# Fitting an antibody to a YHS domain

How does an antibody grip a surface where oily and charged side chains sit side by side? Covering hydrophobic groups is usually favorable, but burying a charge without a partner is costly. A YHS domain-containing protein from Verrucomicrobiae poses this problem across neighboring helices, strands and loops.

Target: MMKTTITLLTTIFLASCAATASSSAATKPYTKSTCAVTDNKLGSMGSPVTKVYDGQEVKFCCKPCVAKFEKNPRKYLAKIR

Starting antibody Fv: VH: QVQLVQSGAEVKKPGSSVKVSCKASGGTFGIYRISWVRQAPGQGLEWMGWINPVFRRLNYAQKFQGRVIITADESSNTAYMELNSLKSEDTAVYYCAKTYVGVDTTDGDDSPSALDIWGQGTMVTVSS VL: DIVLTQTPLSLPVSLGDQASISCRSSQSLLYSNGNNYLHWYLQKPGQSPKLLIYKASNRASGVPDRFSGSGSGTDFTLKISRVEAEDLGVYFCSQDYPDRPQTFGAGTKLELK

Computed backbone of the complex, before any changes:
Amino acid sequence: MMKTTITLLTTIFLASCAATASSSAATKPYTKSTCAVTDNKLGSMGSPVTKVYDGQEVKFCCKPCVAKFEKNPRKYLAKIR
Amino acid sequence: QVQLVQSGAEVKKPGSSVKVSCKASGGTFGIYRISWVRQAPGQGLEWMGWINPVFRRLNYAQKFQGRVIITADESSNTAYMELNSLKSEDTAVYYCAKTYVGVDTTDGDDSPSALDIWGQGTMVTVSS
Amino acid sequence: DIVLTQTPLSLPVSLGDQASISCRSSQSLLYSNGNNYLHWYLQKPGQSPKLLIYKASNRASGVPDRFSGSGSGTDFTLKISRVEAEDLGVYFCSQDYPDRPQTFGAGTKLELK
């Protein structure tokens, strides 16, 4: 059977730092220093907005950018993938 | 307003496979989880799994592992559920449904969750 | 898996009655963000389920205020203050507690006496 069950498991297990032996389901972090929607640095327009979508963290410079992202997320995937 | 439109009813023989489609109209799947839930005649609801195509997350209920394949085509805004090695007890209406999944970790989260939009259902009958 | 037990399984009523349906969870549905991941659906004959109440107590858009949800942790209740004919059908509770398989209660059939 070629089918792998990827239940979750893309999420079931993820070791935290190698220095710890325990693991739990972990949110995939947003690794960029800029907003997911614009090129603004996070923090330059006040406190960044952080959303988690099914275990994927995404950060935005402002609430209007959250709305833009959620309306057309495929346009803004470059900083997430 | 997203609507979910499913493919039509199917009659299948035991041992075969079925692939049900679920097309989003009026929007995209994007930030939504698409879940598959079935209901045998006169019975309750049974969760089968979900996919989030944009974030490439997938989850199967343990009962269906090895028999179910959930996929999505982002360009056509269509999700699919394929169930293999069909048995008579797989006779059911198969629903797709969507859930908003964004959680704001900087403010309180008052967004609706749950399966808020459902497809019309697809009857799959497995008989010889 | 988290088991949801609904009571009663059948609830005969007259129009205008109050109705009360219970859902008990085998594990707490109260998450660290303060939300209870317990939802209520109505399925009318021949129709898809429709969301009534999300996160224990929030009415979905377009749901009449005669429907109310309450409870926290493991014990939840759906109440209908004055049953109307359009309220007849099967009521399901469901949970989608984060990182757990989704499950449904067995359903409560609200029907005329």
């Amino acid at each position: 059977m070629m089918k792998t069950t990827i239940t979750l498991l893309t999420t079931i297990f993820l070791a935290s730092c190698a220095a710890t032996a325990s693991s739990s389901a972990a949110t995939k972090p947003y690794t960029k220093s800029t907003c997911a929607v614009t090129d603004n640095k996070l923090g330059s327009m006040g406190s960044p907005v952080t959303k988690v979508y099914d275990g994927q963290e995404v950060k935005f410079c402002c609430k209007p950018c959250v709305a833009k992202f959620e309306k057309n997320p495929r346009k803004y995937l470059a900083k997430i993938r | 307003q997203v609507q979910l439109v499913q493919s039509g009813a199917e009659v299948k023989k035991p041992g075969s496979s079925v692939k049900v489609s679920c097309k989003a109209s009026g929007g995209t799947f994007g930030i939504y989880r698409i879940s598959w839930v079935r209901q045998a005649p006169g019975q309750g609801l049974e969760w089968m799994g979900w996919i989030n195509p944009v974030f490439r997350r997938l989850n199967y209920a343990q009962k269906f592992q090895g028999r179910v394949i959930i996929t999505a085509d982002e360009s056509s805004n269509t999700a699919y559920m394929e169930l293999n090695s069909l048995k008579s007890e797989d006779t059911a209406v198969y629903y797709c449904a969507k859930t908003y999944v964004g959680v704001d970790t900087t403010d309180g989260d008052d967004s609706p969750s749950a399966l808020d939009i459902w497809g019309q259902g697809t009857m799959v009958t497995v008989s010889s | 898996d988290i088991v949801l037990t609904q009571t009663p399984l059948s609830l005969p009523v007259s129009l205008g009655d109050q109705a009360s349906i219970s859902c008990r969870s085998s594990q707490s549905l109260l998450y660290s963000n303060g939300n209870n991941y317990l939802h209520w659906y109505l399925q009318k004959p021949g129709q898809s389920p429709k969301l009534l109440i999300y996160k224990a107590s929030n009415r979905a858009s377009g749901v009449p205020d005669r429907f109310s949800g309450s409870g926290s942790g493991t014990d939840f209740t759906l109440k209908i203050s004055r049953v109307e004919a359009e309220d007849l059908g099967v009521y399901f509770c469901s949970q989608d507690y984060p990182d757990r398989p989704q499950t449904f209660g067995a359903g409560t059939k609200l029907e005329l006496k």

Every structure and binding outcome here comes from computer prediction, with no experimental measurement. Antibody residues are marked HC (heavy chain) or LC (light chain) and numbered sequentially along each chain; unmarked residues are the target's. The baseline is the best design so far.

## Around the D54 loop

What do HC R33→S and HC T106→S do together?

Result: The candidate is predicted to bind far worse, with no reliable pose. In the baseline, HC R33 forms a salt bridge with D54, and HC T106 rests against V49 and T50. Serine lacks both arginine's charge and threonine's methyl, so either loss could matter.

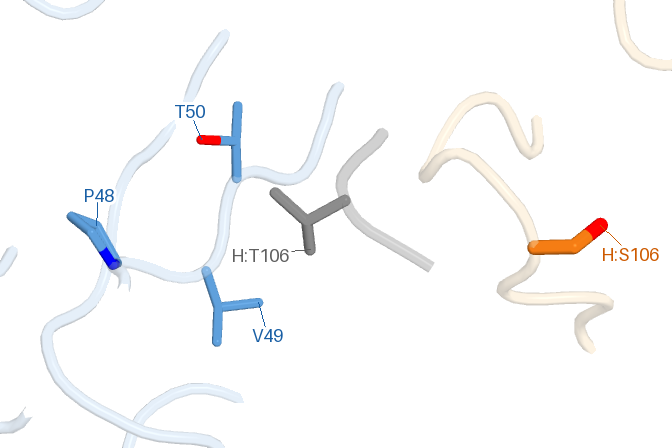
HC T106→S overlaid on the earlier pose near P48, V49 and T50, with the old side chain gray, the new orange and target residues blue. Here and below, any dashes link polar atoms that lie close in one sampled model; some don't hold up in repeat predictions, and the text doesn't count them.

How about HC F55→R, HC G102→S and HC D107→E?

Result: The modelled interface deteriorates sharply, and its geometry becomes uncertain. HC F55 normally nestles among Y53, Q56, F69 and I80, a largely hydrophobic patch that probably disfavors arginine. The other swaps enlarge a glycine beside the target's strand and lengthen K63's salt-bridge partner.

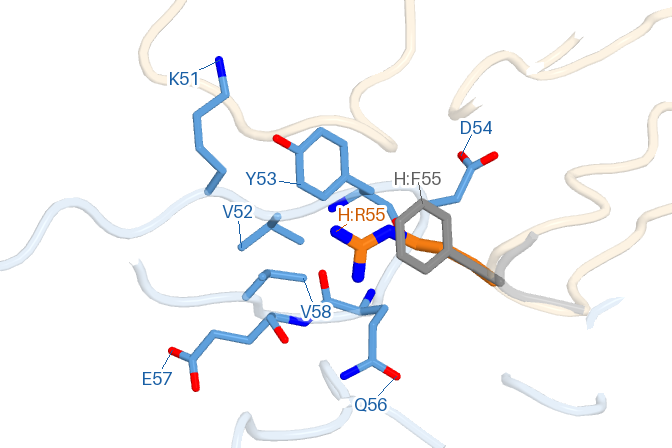
HC F55→R overlaid on the earlier pose near Y53, D54, Q56 and V58.

What happens with HC N52→Y, HC F55→M and HC V101→M?

Result: This is computed to be highly unfavorable, with no dependable placement. Tyrosine may be too bulky to reproduce the hydrogen bond from HC N52 to D54. The methionines replace an aromatic ring and a compact valine that both contact Y53.

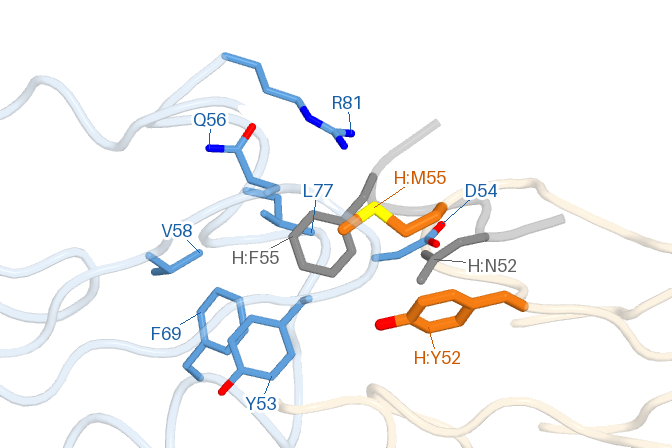
HC F55→M and HC N52→Y near Y53, D54 and F69.

## The helical face and adjoining strand

Where do HC V54→I, HC V103→I and HC D104→T lead?

Result: Predicted binding is essentially unchanged, so the baseline stays. The isoleucines preserve the valines' contacts with P73, R81 and V52. HC T104 only grazes K51, and framework residue HC E74 loses its salt bridge to R81.

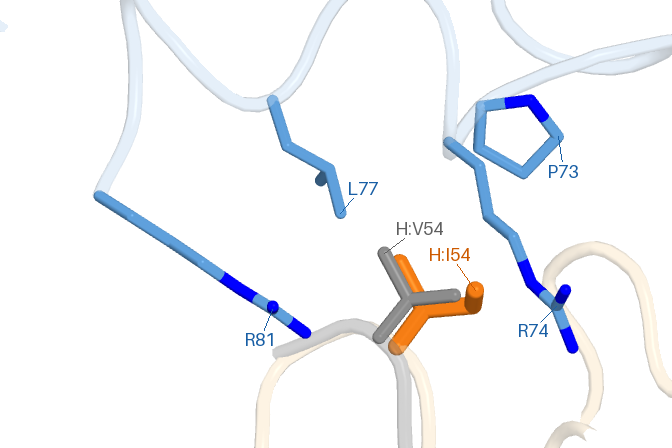
HC V54→I beside P73, R74, L77 and R81.

And HC V54→I with HC G102→M and HC D104→T?

Result: The modelled interface improves, and all three swaps enter the baseline. In a shifted pose, HC I54 reaches R74 as well as P73, while HC M102 and HC R33 lie against D54. HC Y100 loses its hydrogen bonds to K51 and E70. Comparison with the previous candidate points toward the methionine, but HC 103 also differs.

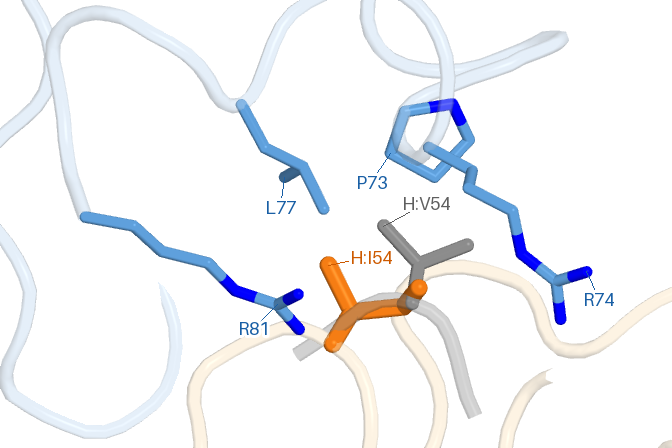
HC V54→I among P73, R74, L77 and R81.

What follows from HC R57→K and HC V103→I?

Result: The candidate is predicted to bind better and becomes the baseline. The pose moves again: lysine gives up arginine's hydrogen bond to the D54 backbone, HC 103 leaves Y53, and HC W50 leaves D54. These losses do not explain the gain.

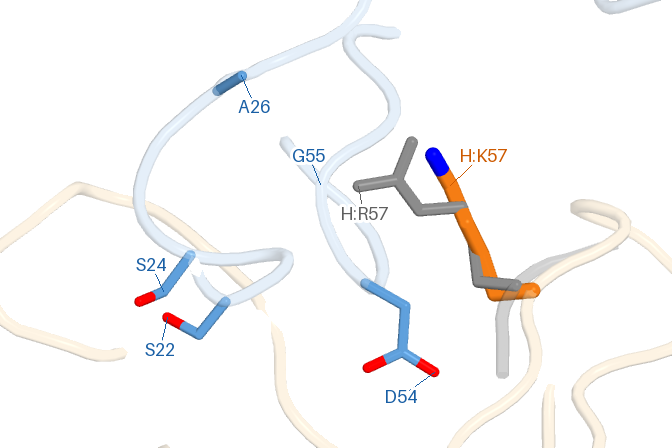
HC R57→K near D54, G55 and S24.

## In and around CDR-H3

How does the antibody respond to HC Y100→D and LC P98→G?

Result: It is predicted to bind worse. Neither position holds a steady target contact before or after. HC D107 and HC D109 gain salt bridges to K51, so the cause may lie in loop shape instead.

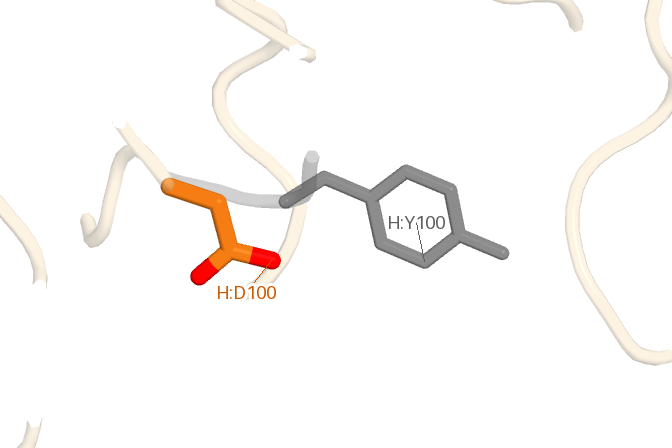
HC Y100→D, with the old binder overlaid on the new pose and no target residue close enough to draw.

What about HC D109→V, HC S113→Y and HC D116→S?

Result: The computed outcome is neutral, and the baseline stands. Valine drops the hydrogen bonds from HC D109 to the backbone of D54 and G55, but also removes a negative charge beside D54. These effects may cancel. The other positions make no lasting contact.

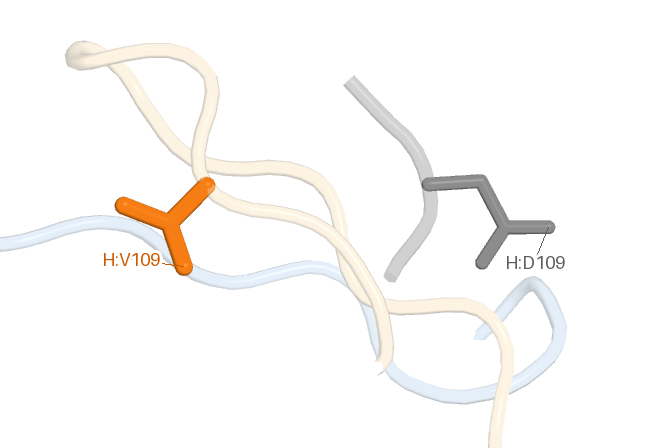
HC D109→V, with the old binder overlaid on the new pose and no target residue within drawing range.

What comes of HC T28→Q and HC T104→D?

Result: The pair is computed to be strongly unfavorable. HC 28 stays against R74, and the restored aspartate forms a salt bridge with K51 as the pose shifts. An attractive charge pair evidently does not guarantee a better prediction.

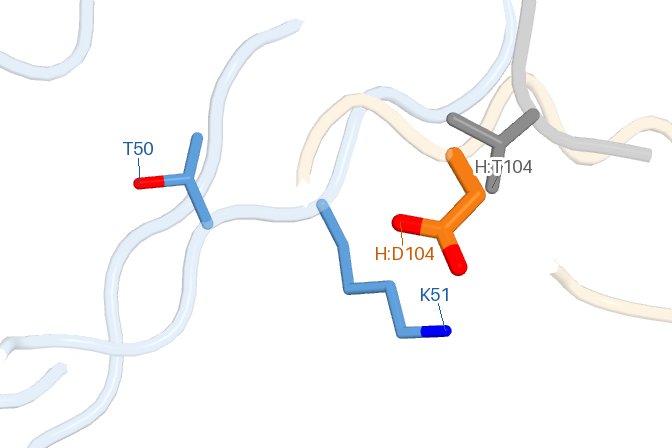
HC T104→D near T50 and K51, with the old binder overlaid on the new pose.

## Side chains facing P73

Does anything change with HC I54→L and LC D99→G?

Result: The modelled interface deteriorates. Leucine keeps P73 and L77 but loses the R74 contact and the backbone hydrogen bond to R81. LC 99 merely brushes the target either way, so the altered branching at HC 54 is the likelier cause.

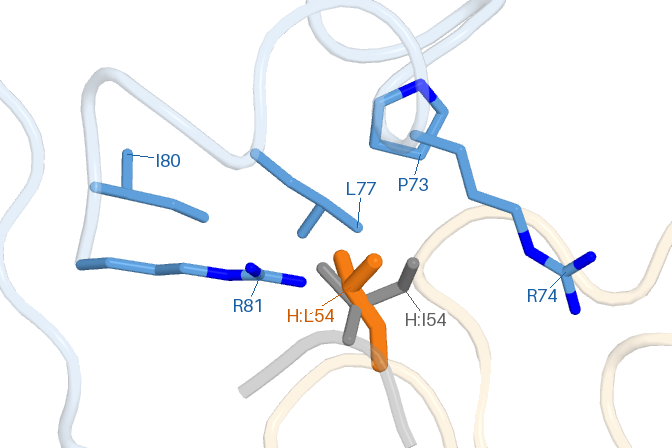
HC I54→L among P73, R74, L77 and R81.

How do HC I31→L and HC D109→K fare?

Result: Predicted binding is much worse. Leucine adds F69 to the existing contacts with Y53, E70 and P73, while lysine abandons D54 and G55. The valine candidate lost those loop contacts without a net penalty, so that loss alone seems insufficient.

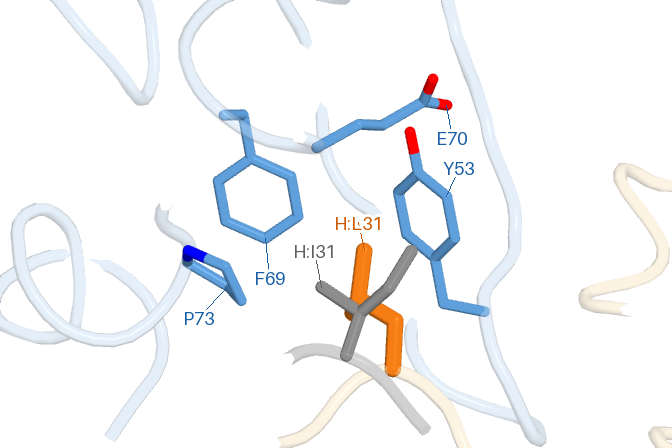
HC I31→L beside Y53, F69, E70 and P73.

What is the effect of HC I54→M and HC G108→L?

Result: The candidate is predicted to bind far worse. Methionine retains isoleucine's contacts, but the pose shifts and HC I31 trades E70 for F69. HC 108 loses its faint touch on V52, and replacing this flexible glycine may strain CDR-H3.

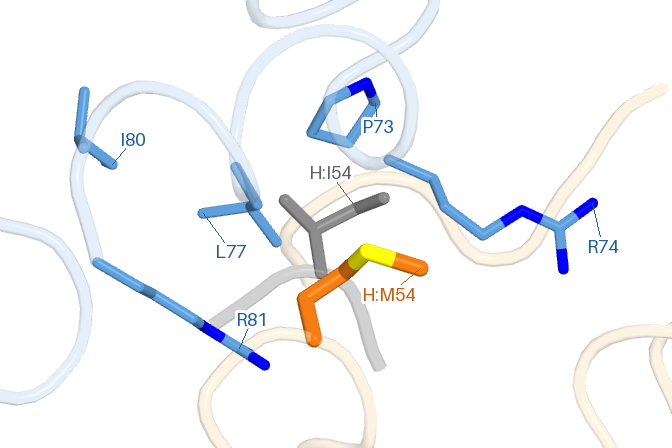
HC I54→M beside P73, R74, L77 and R81.

## CDR-H2 and its neighbors

What if HC G30→S, HC N52→Q and HC S111→A are combined?

Result: The modelled interface deteriorates severely, leaving no trustworthy pose. HC G30 and HC S111 only skim P73 and D54, respectively, whereas HC N52 hydrogen-bonds to D54. Glutamine, like tyrosine earlier, may be too long, though neither is tested alone.

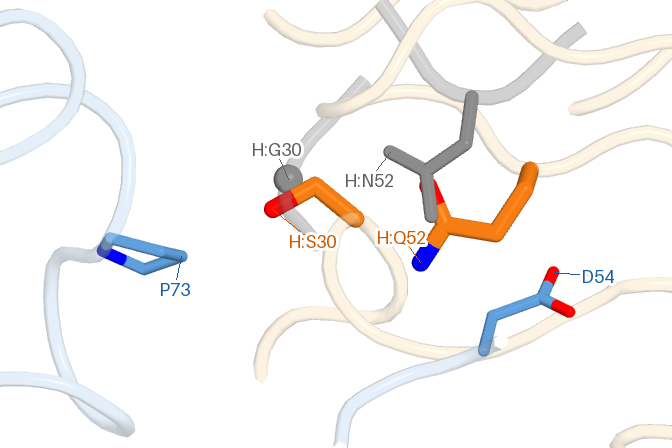
HC N52→Q and HC G30→S near D54 and P73.

How do HC I54→R, HC R56→K and HC D110→E play out?

Result: The set is computed to be very unfavorable, and the pose is unresolved. Arginine replaces a hydrophobic contact with positive charge near R74 and R81, plausibly causing repulsion. HC 56 stays positive beside R81, while lengthening HC D110 could disturb its salt bridge to K51.

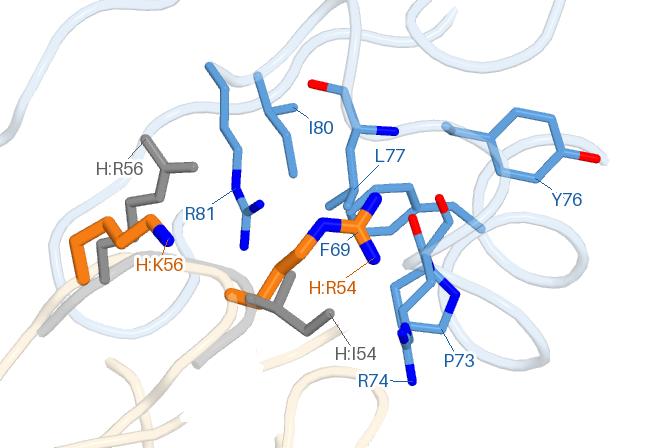
HC I54→R and HC R56→K overlaid on the earlier pose near P73, R74, L77 and R81.

## Behind the contact surface

What do HC L115→F, LC D96→F and LC P98→G bring?

Result: The modelled interface improves, making this the baseline. None of these positions contacts the target steadily, before or after. The pose nevertheless shifts, bringing HC K57 and HC M102 against D54 and HC I103 against K51. The swaps may act indirectly by reshaping the loops' support.

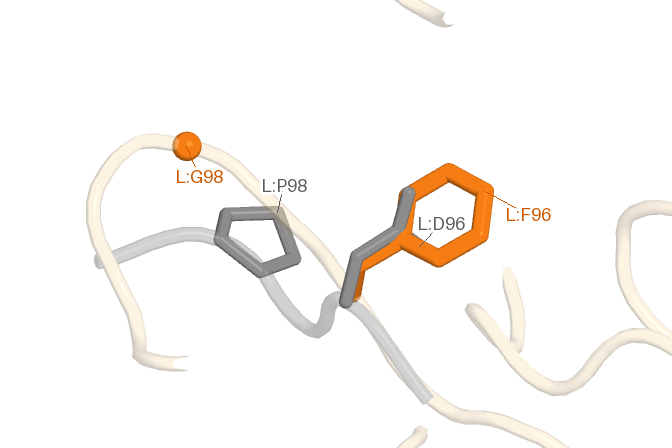
LC P98→G and LC D96→F, with no target residue near enough to show.

And what of HC Y100→D with LC S57→T?

Result: The candidate is predicted to bind much worse. Neither site touches the target steadily, but the pose moves, HC M102 loses D54, and LC D99 approaches that like charge. Both candidates carrying HC D100 decline, suggesting a structural role for the tyrosine.

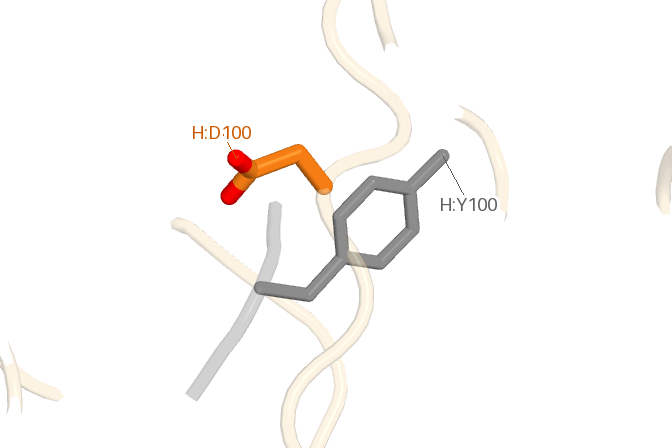
HC Y100→D, with no target residue close enough to draw.

## The assembled interface

The overall best design carries HC V54→I, HC R57→K, HC G102→M, HC V103→I, HC D104→T, HC L115→F, LC D96→F and LC P98→G. It is predicted to bind far better than the start, with moderate confidence in the modelled interface.

Final design: VH: QVQLVQSGAEVKKPGSSVKVSCKASGGTFGIYRISWVRQAPGQGLEWMGWINPIFRKLNYAQKFQGRVIITADESSNTAYMELNSLKSEDTAVYYCAKTYVMITTTDGDDSPSAFDIWGQGTMVTVSS VL: DIVLTQTPLSLPVSLGDQASISCRSSQSLLYSNGNNYLHWYLQKPGQSPKLLIYKASNRASGVPDRFSGSGSGTDFTLKISRVEAEDLGVYFCSQFYGDRPQTFGAGTKLELK

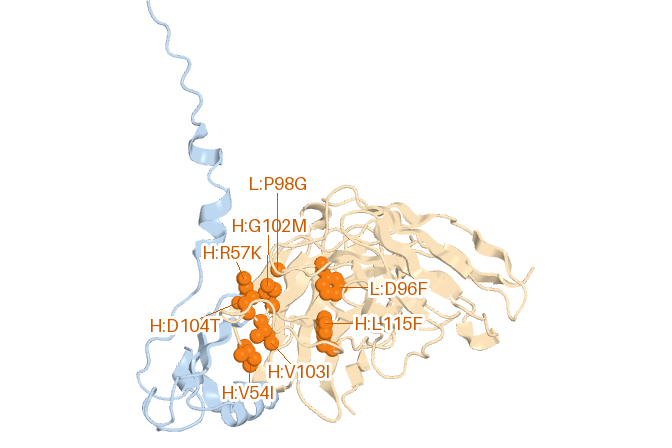
The whole final complex, with the target pale blue, the antibody pale orange and changed side chains as orange spheres.

## What this target wants

The predictions favor surrounding D54 with a positive partner at HC R33, a short hydrogen-bonding side chain at HC N52, and contacts from HC K57, HC V101 and HC M102. Along the strand, HC T104 pairs with the V52 backbone and HC D110 balances K51.

The hydrophobic surface suits aromatic HC F55 against Y53, F69 and I80, with branched HC I31 and HC I54 against P73. At the edge, HC E74 complements R81.

The predictions discourage positive charge at HC 54 or HC 55, larger residues at HC 52, removing the charge at HC 33, and aspartate at HC 100. Because swaps come in groups, these preferences remain inferences. Extra contacts alone are a poor guide, and residues behind the interface deserve attention too.